# Nanobody replacements against ribosomal protein uS8

The target is the small ribosomal subunit protein uS8 from Mycoplasmoidaceae, and the binder is a 120-residue nanobody. Every effect on binding described here, like every structure, is a computed prediction and not a laboratory measurement.

Target sequence: MYMDPISDLLLRIKTGTKTKRNSVVVKTSKLVTNILEILKNEGYIEGFKTESIGKNKNQTVVNLKYRNNVSSITGLKQISKPGLRIYSEAQKLPKVLNGLGIAIISTSMGLMTDKNAKKNNVGGEVIAYVW

Starting design: QVQLQESGGGLVQPGGSLRLSCAASGSTDSIVSMGWYRQDPGKGRELVALIFSNGKIYYAGSVKGRFTISRDNAKNTVYLEMSSLKPEDTAVYYCNAATLDKGVGERRFWGQGTQVTVSS

Co-folded model of the target and the binder:
């Protein structure tokens, strides 16, 4: 059964942070990699590395981030789902926790944060909130 | 809906200390953060400190090291311990709670505010 790649990614990270794991394994894809770059650049994870586990098989290891035994990720919420896509214009992009969280926006210029999308005056599909 | 009740403000000399309290009631299970904002006359509200539901804490640079935010989960109450108070800390302090709504981002709930005055 096919699972939505974003839903799968967010679930694995959420579960890992709840159980205080140092890392989680997620499926490799371009979309996943783009989301993880945003999470790394925004300080929600320490980083990630994609590695080969066999012929034509890859996995991505996400290094989770904690400070004083508290995860840098408080929560993740998928917004746009198969069957219910949520779009926003640049001027109406959601603001998460007064800017202390982010919204990940899929735009014509690529995946970016709500702050960067507003700066570039582009709207798009609201993928997820992270805080 | 979430209702917030602040207490603990007042007049204090420079270098003094105050403790603000904020009790939340109503639909508190959906709260993702609680904290404090303050407002100078003629200005907008500025964030002072937040505590997230998982214990993650943020402080504005101007209060870091002097103010401490904490939460009593059993009482749904957030505290702001303010020490080494300066005249520039004078403001109305507002308790804030936030929930996250799909598509809109955040919803915010506010207390009525409590005056803190720091002067000789």
């Amino acid at each position: 059964m096919y699972m939505d790649p974003i839903s799968d990614l967010l679930l694995r990270i959420k579960t890992g942070t709840k159980t205080k794991r140092n890392s989680v394994v997620v499926k490799t894809s371009k979309l996943v990699t783009n989301i993880l770059e945003i999470l790394k650049n925004e300080g929600y994870i320490e980083g990630f590395k994609t590695e080969s586990i066999g012929k034509n098989k890859n996995q991505t290891v996400v290094n989770l981030k904690y400070r004083n035994n508290v995860s840098s990720i408080t929560g993740l919420k998928q917004i746009s789902k198969p069957g219910l896509r949520i779009y926003s214009e640049a001027q109406k992009l959601p603001k998460v926790l007064n800017g202390l969280g982010i919204a990940i926006i899929s735009t014509s210029m690529g995946l970016m944060t709500d702050k960067n999308a507003k700066k570039n005056n582009v709207g798009g599909e609201v993928i997820a909130y992270v805080w | 809906q979430v209702q917030l009740q602040e207490s603990g403000g007042g007049l204090v000399q420079p270098g003094g200390s105050l403790r603000l309290s904020c009790a939340a009631s109503g639909s508190t299970d959906s709260i993702v953060s609680m904290g404090w904002y303050r407002q100078d006359p003629g200005k907008g509200r500025e964030l002072v400190a937040l505590i997230f539901s998982n214990g993650k804490i943020y402080y504005a640079g101007s209060v870091k090291g002097r103010f401490t935010i904490s939460r009593d989960n059993a009482k749904n109450t957030v505290y702001l311990e303010m020490s080494s108070l300066k005249p520039e800390d004078t403001a109305v302090y507002y308790c804030n709670a936030a929930t996250l709504d799909k598509g809109v981002g955040e919803r915010r709930f506010w207390g009525q505010g409590t005056q803190v005055t720091v002067s000789s």

Residues are numbered sequentially along each chain, not by an antibody scheme. In the starting design, the binder's Val32 (CDR1), Phe52 (CDR2) and Leu100 (CDR3) gather on the target's Leu97 and Trp131. CDR2 also hydrogen-bonds along target residues Ser71 to Thr74 and covers the target's own Leu100, while CDR3 reaches the target's Ile79, Asn98 and Tyr129. Each mutant is built on the incumbent, the best design so far, and compared with it.

## 1. V32M

The binder's Val32, in CDR1, rests against the target's Leu97 and Trp131. Methionine brings a large predicted loss, and the starting design remains the incumbent. The mutant cannot be placed reliably on the target. A longer side chain may not fit where compact valine does.

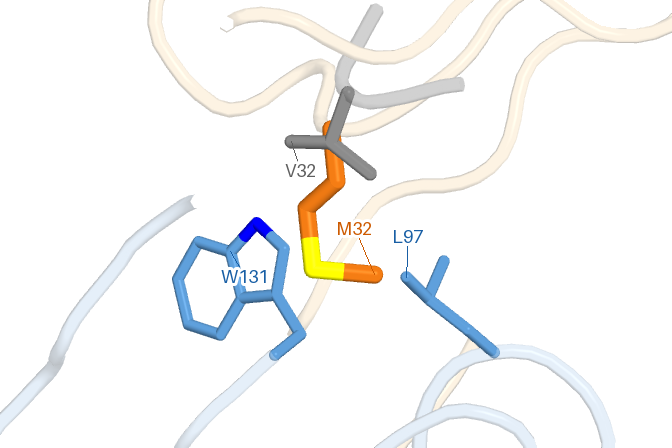
V32M beside target Leu97 and Trp131, with the old side chain in gray, the new one in orange and target residues in blue. Each close-up shows one of several predicted models, with close polar atoms joined by dashes; the description keeps to bonds found in a majority of the models.

## 2. L100Y

In CDR3, the binder's Leu100 lies on the target's Val96, Leu97 and Trp131. With tyrosine, the modelled interaction gets much weaker, and the replacement is dropped. No dependable binding arrangement emerges, possibly because the rigid ring and its hydroxyl are too bulky for this nonpolar patch.

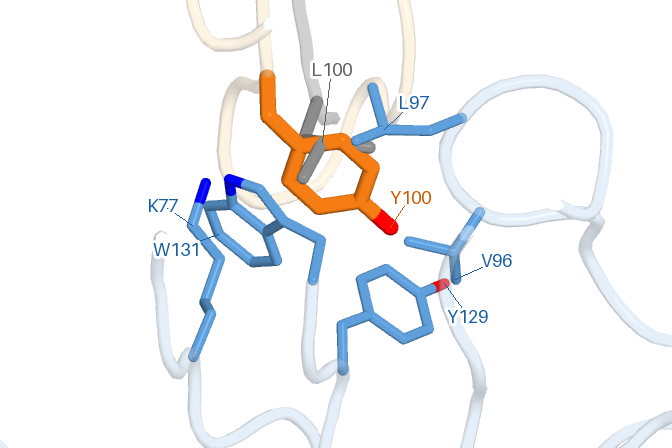
L100Y with target Lys77, Val96, Leu97, Tyr129 and Trp131.

## 3. R108D

Arg108 of CDR3 only grazes the target's Leu97 and Asn98. The predicted effect of aspartate is positive, and this mutant becomes the incumbent. Asp108 makes no persistent contact with the target, so contacts do not explain the gain. Trading a positive charge for a negative one may suit this lysine-rich protein.

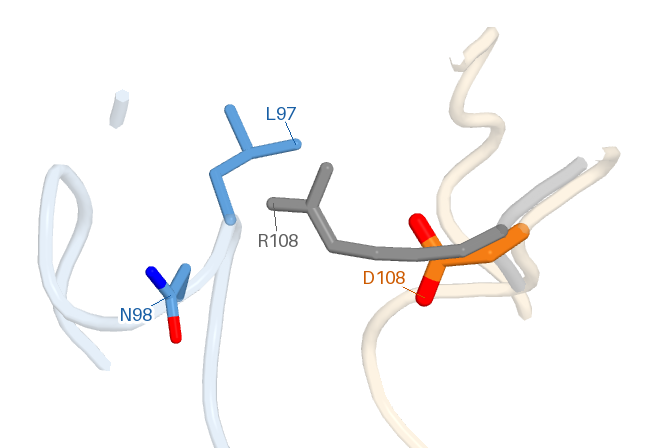
R108D with target Leu97 and Asn98.

## 4. K102D

The binder's Lys102, in CDR3, leans on the target's Ile79, close to the like charge of target Lys81. Aspartate leaves predicted binding essentially unchanged and is not kept. It forms a salt bridge with the target's Lys77 but gives up the Ile79 packing, and the two effects may cancel.

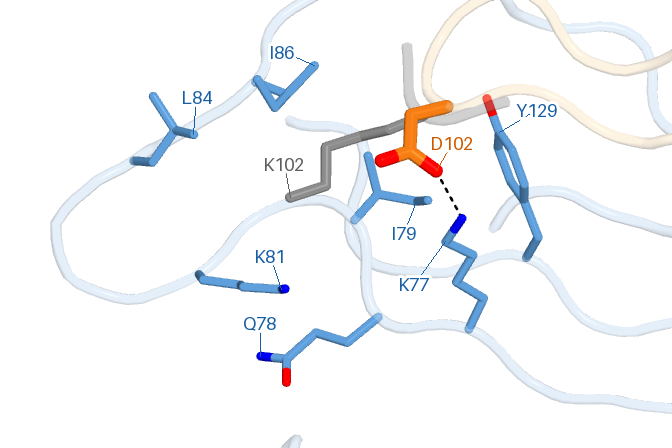
K102D among target residues including Lys77, Ile79 and Lys81.

## 5. V32L

Leucine replaces the binder's Val32, which sits against target Leu97 and Trp131. This mutant is predicted to bind far more weakly, so valine stays. As with methionine, the complex has no reliable arrangement, which suggests that even one extra carbon, with the branch moved outward, is hard to accommodate.

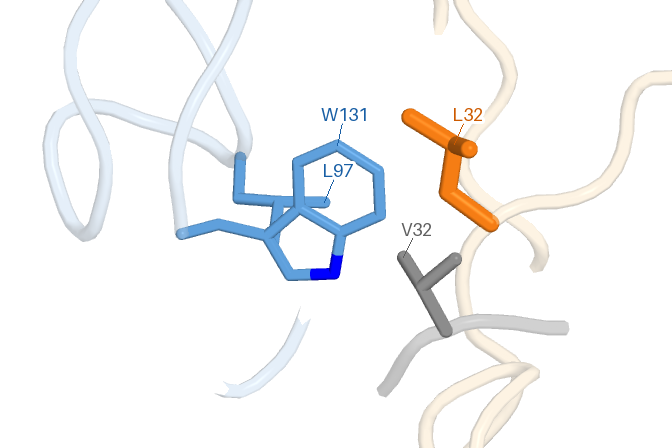
V32L with target Leu97 and Trp131.

## 6. E106S

Glu106 of CDR3 hydrogen-bonds to the backbone of the target's Leu97 and Asn98 and packs against Leu97. Serine gives a large predicted gain, and the incumbent now carries R108D and E106S.

Ser106 pairs its backbone with that of the target's Lys95, hydrogen-bonds through its side chain to the backbone of Lys95 and Leu97, and nestles against Val96 and Leu97. Elsewhere, the binder's Val104 gains a backbone pairing with target Lys95, and its Asp101 gains a backbone hydrogen bond to target Tyr129. The shorter side chain probably lets CDR3 settle closer along this target loop.

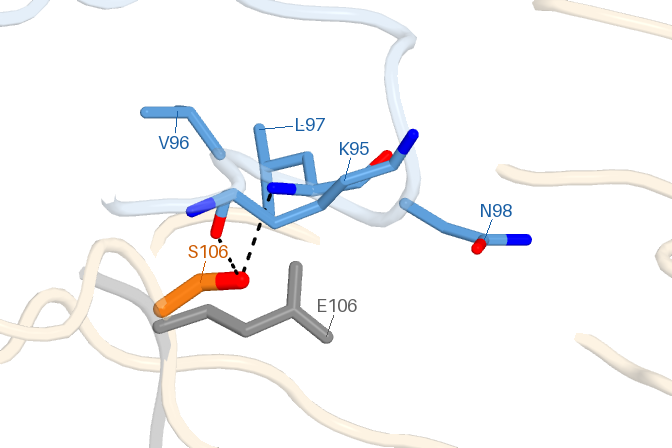
E106S with target Lys95, Val96, Leu97 and Asn98.

## 7. V104Y

Val104 of CDR3 holds the target's Lys95 through a backbone-to-backbone hydrogen bond. Tyrosine produces no clear predicted gain or loss, and the incumbent stands. The backbone at 104 now bonds to the target's Tyr129 instead. One backbone interaction seems to substitute for another, with little contribution from the ring.

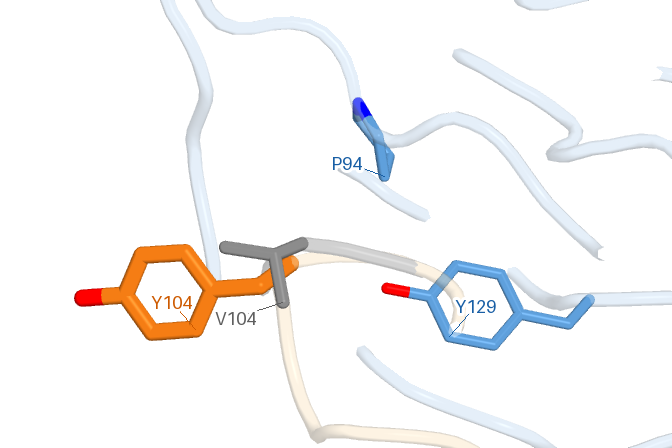
V104Y with target Pro94 and Tyr129.

## 8. G105R

The backbone of Gly105, in CDR3, hydrogen-bonds to the target's Tyr129. With arginine, predicted binding is sharply reduced, and glycine is retained.

Arg105 finds no lasting contact. The backbone bonds from binder Asp101 to target Tyr129 and from binder Val104 to target Lys95 disappear, as does the packing of binder Phe52 on target Leu100. The loop probably needs glycine's small size or backbone freedom here, and a positive charge near target Lys95 may add to the cost.

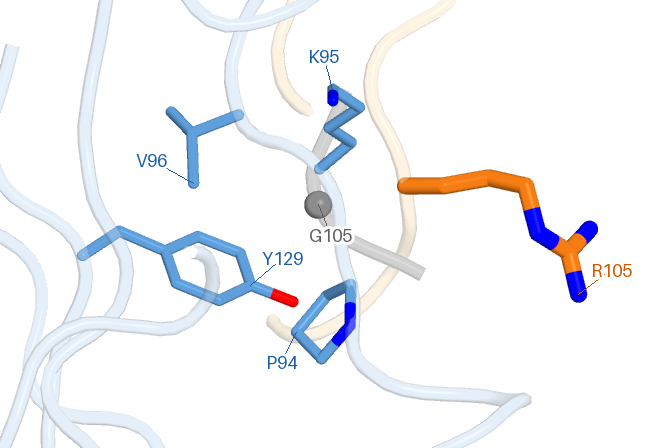
G105R with target Pro94, Lys95, Val96 and Tyr129.

## 9. S53G

Ser53 of CDR2 makes only glancing contact with the target's Thr74. The predicted effect of glycine is negative, so it is not carried forward.

Gly53 has no stable contact, and its neighbours lose some of theirs: Phe52 leaves the target's Leu100, Asn54 loses its hydrogen bond to target Thr74, and Lys56 no longer packs on target Ser72. Serine may help hold CDR2 in shape, whereas glycine loosens it.

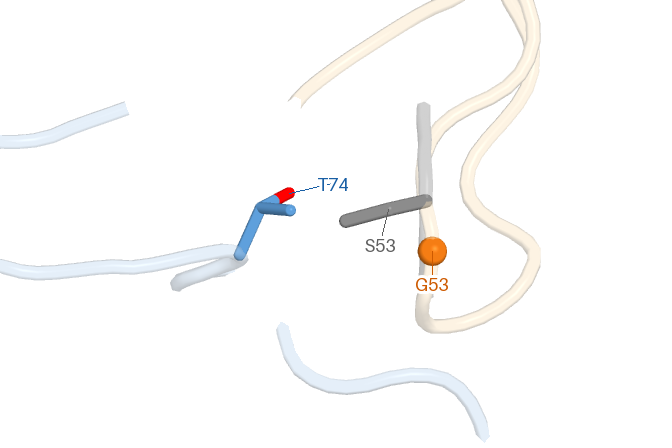
S53G with target Thr74.

## 10. G55W

Gly55, also in CDR2, just brushes the target's Val70. The modelled interaction gets weaker with tryptophan, and the incumbent is unchanged. The large ring hardly reaches Val70 either, and the binder's Lys56 gains a hydrogen bond to target Thr74, so the contacts do not account for the loss. The turn may prefer a backbone shape that glycine adopts most easily.

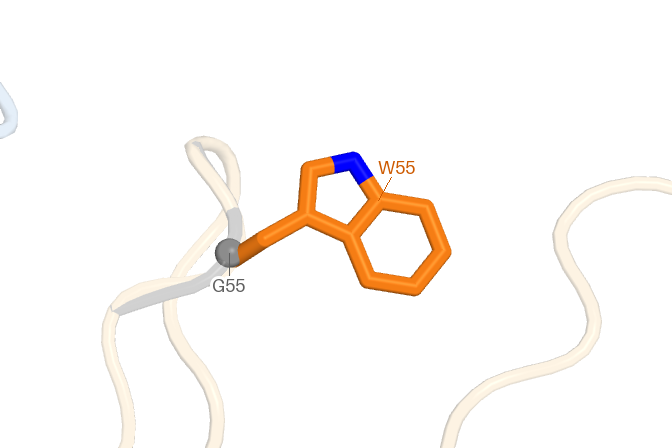
G55W, with no target residue close enough to be drawn.

## 11. L100I

In the incumbent, the binder's Leu100 packs against the target's Trp131. The isoleucine mutant is predicted to bind more tightly and takes over as incumbent, with R108D and E106S retained.

Ile100 keeps the Trp131 contact and adds packing on the target's Tyr129. Isoleucine is the same size as leucine but branches nearer the backbone, which apparently fits these aromatic rings better. Together with the tyrosine result, this suggests that shape matters more here than added bulk.

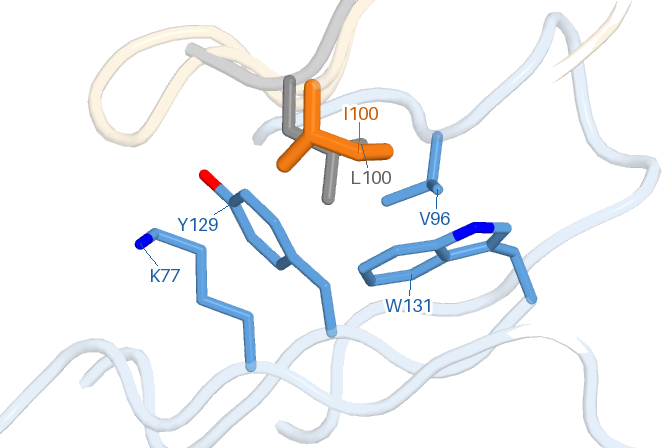
L100I with target Lys77, Val96, Tyr129 and Trp131.

## 12. N54D

Asn54 of CDR2 hydrogen-bonds to the backbone of the target's Ser71 and Ile73, and both bonds to and packs on Thr74. Aspartate brings a predicted loss and is set aside.

Asp54 keeps the Thr74 contacts but loses the bonds to the target backbone. The binder's Lys56 also trades its packing on target Ser72 for a hydrogen bond to Thr74. The likely cause is that asparagine's amide can donate hydrogen bonds to backbone carbonyls, which a carboxylate cannot.

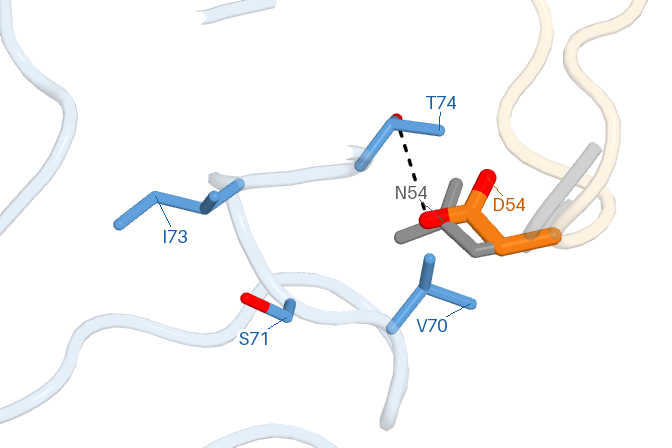
N54D with target Val70, Ser71, Ile73 and Thr74.

## 13. K102L

The binder's Lys102 packs on target Ile79, and its backbone now hydrogen-bonds to target Tyr129. Predicted binding is about the same with leucine, so lysine stays. Leu102 preserves the backbone bond and rests on the target's Lys77 instead of Ile79. With positive, negative and nonpolar residues faring alike, this side chain seems to matter little.

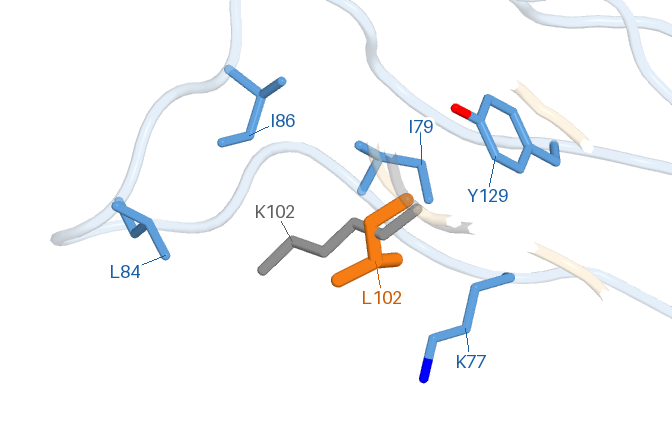
K102L among target residues including Lys77, Ile79 and Tyr129.

## 14. V104I

Isoleucine replaces the binder's Val104, whose backbone pairs with the target's Lys95. The modelled interaction gets neither noticeably stronger nor weaker, and the incumbent holds. Ile104 makes the same pairing. As with tyrosine, the position appears to contribute mainly through its backbone.

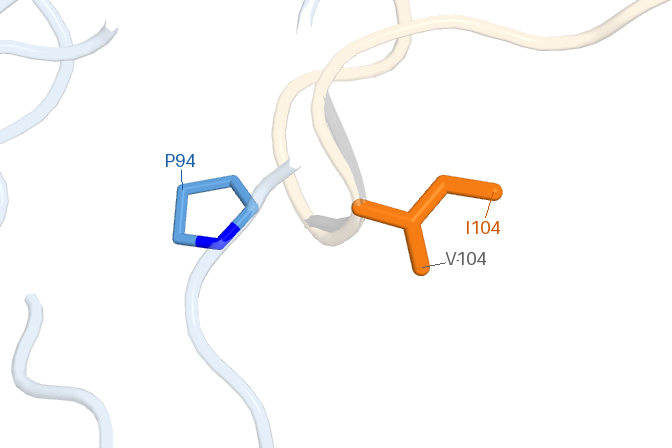
V104I with target Pro94.

## 15. V32L

This replacement returns in an incumbent carrying E106S and L100I, where Val32 still touches target Leu97 and Trp131. The result is again a large predicted loss, and valine is kept.

Leu32 contacts Trp131 but not Leu97. The binder's Ile100 picks up packing on target Lys77, while Asp101 loses its backbone bond to target Tyr129 and Ser106 loses a bond to the backbone of target Lys95. The larger residue probably pushes CDR3 out of position.

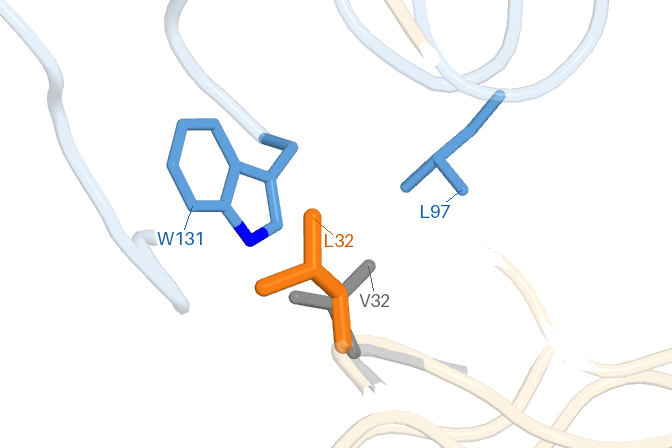
V32L with target Leu97 and Trp131.

## 16. G103V

Gly103 of CDR3 has only faint contact with the target's Pro94 and Tyr129. With valine, predicted binding is effectively unchanged, and the replacement is not adopted. Val103 touches the same residues just as lightly, suggesting that there is room for a side chain but little for it to grip.

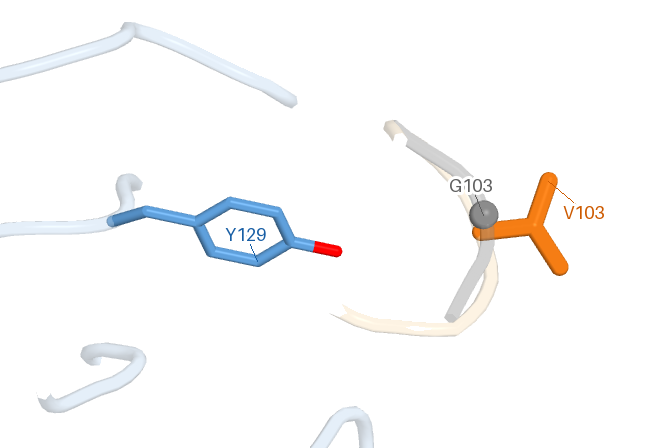
G103V with target Tyr129.

## The resulting design

The best design carries L100I, E106S and R108D, all in CDR3, and is predicted to bind much more tightly than the starting design.

Final design: QVQLQESGGGLVQPGGSLRLSCAASGSTDSIVSMGWYRQDPGKGRELVALIFSNGKIYYAGSVKGRFTISRDNAKNTVYLEMSSLKPEDTAVYYCNAATIDKGVGSRDFWGQGTQVTVSS

Its interface is modelled with confidence. The binder's Asp108 now hydrogen-bonds to the target's Asn98, as does framework Tyr37, and framework Leu47 joins the packing on the target's Leu100.

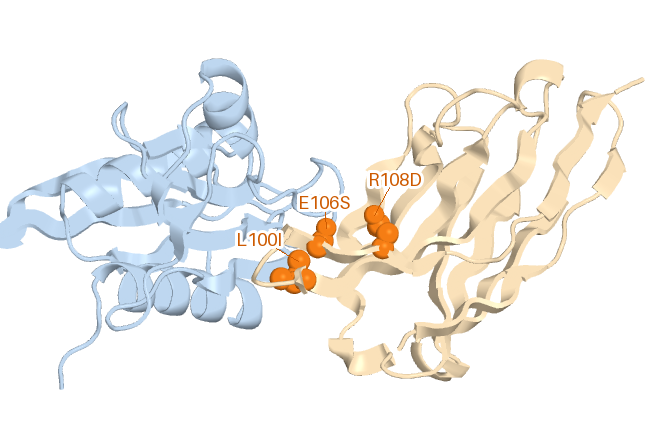
The whole final complex, with the target in pale blue, the binder in pale orange and the side chains that differ from the start as orange spheres.

## What this target wants from a binder

The predictions favor closely fitted nonpolar side chains on the target's Leu97, Tyr129 and Trp131: valine at binder position 32 and isoleucine at 100, alongside Phe52, which was not varied. They disfavor leucine or methionine at 32 and tyrosine at 100.

They also favor hydrogen bonds to the target's backbone. The binder's Asn54 supplies an amide for target Ser71 and Ile73, and the small hydroxyl side chain of Ser106 suits target Lys95 to Leu97. Binder Ser53, Gly55 and Gly105 appear to support these loops, so stripping the side chain from 53 or adding bulk at 55 or 105 is best avoided.

Charge preferences in the predictions are local: aspartate is favored over arginine at binder position 108, makes little difference at 102 and is disfavored at 54. Binder positions 102 to 104 tolerate the side chains tried without a clear predicted gain, and 102 and 104 seem to serve mostly through backbone bonds to the target's Tyr129 and Lys95.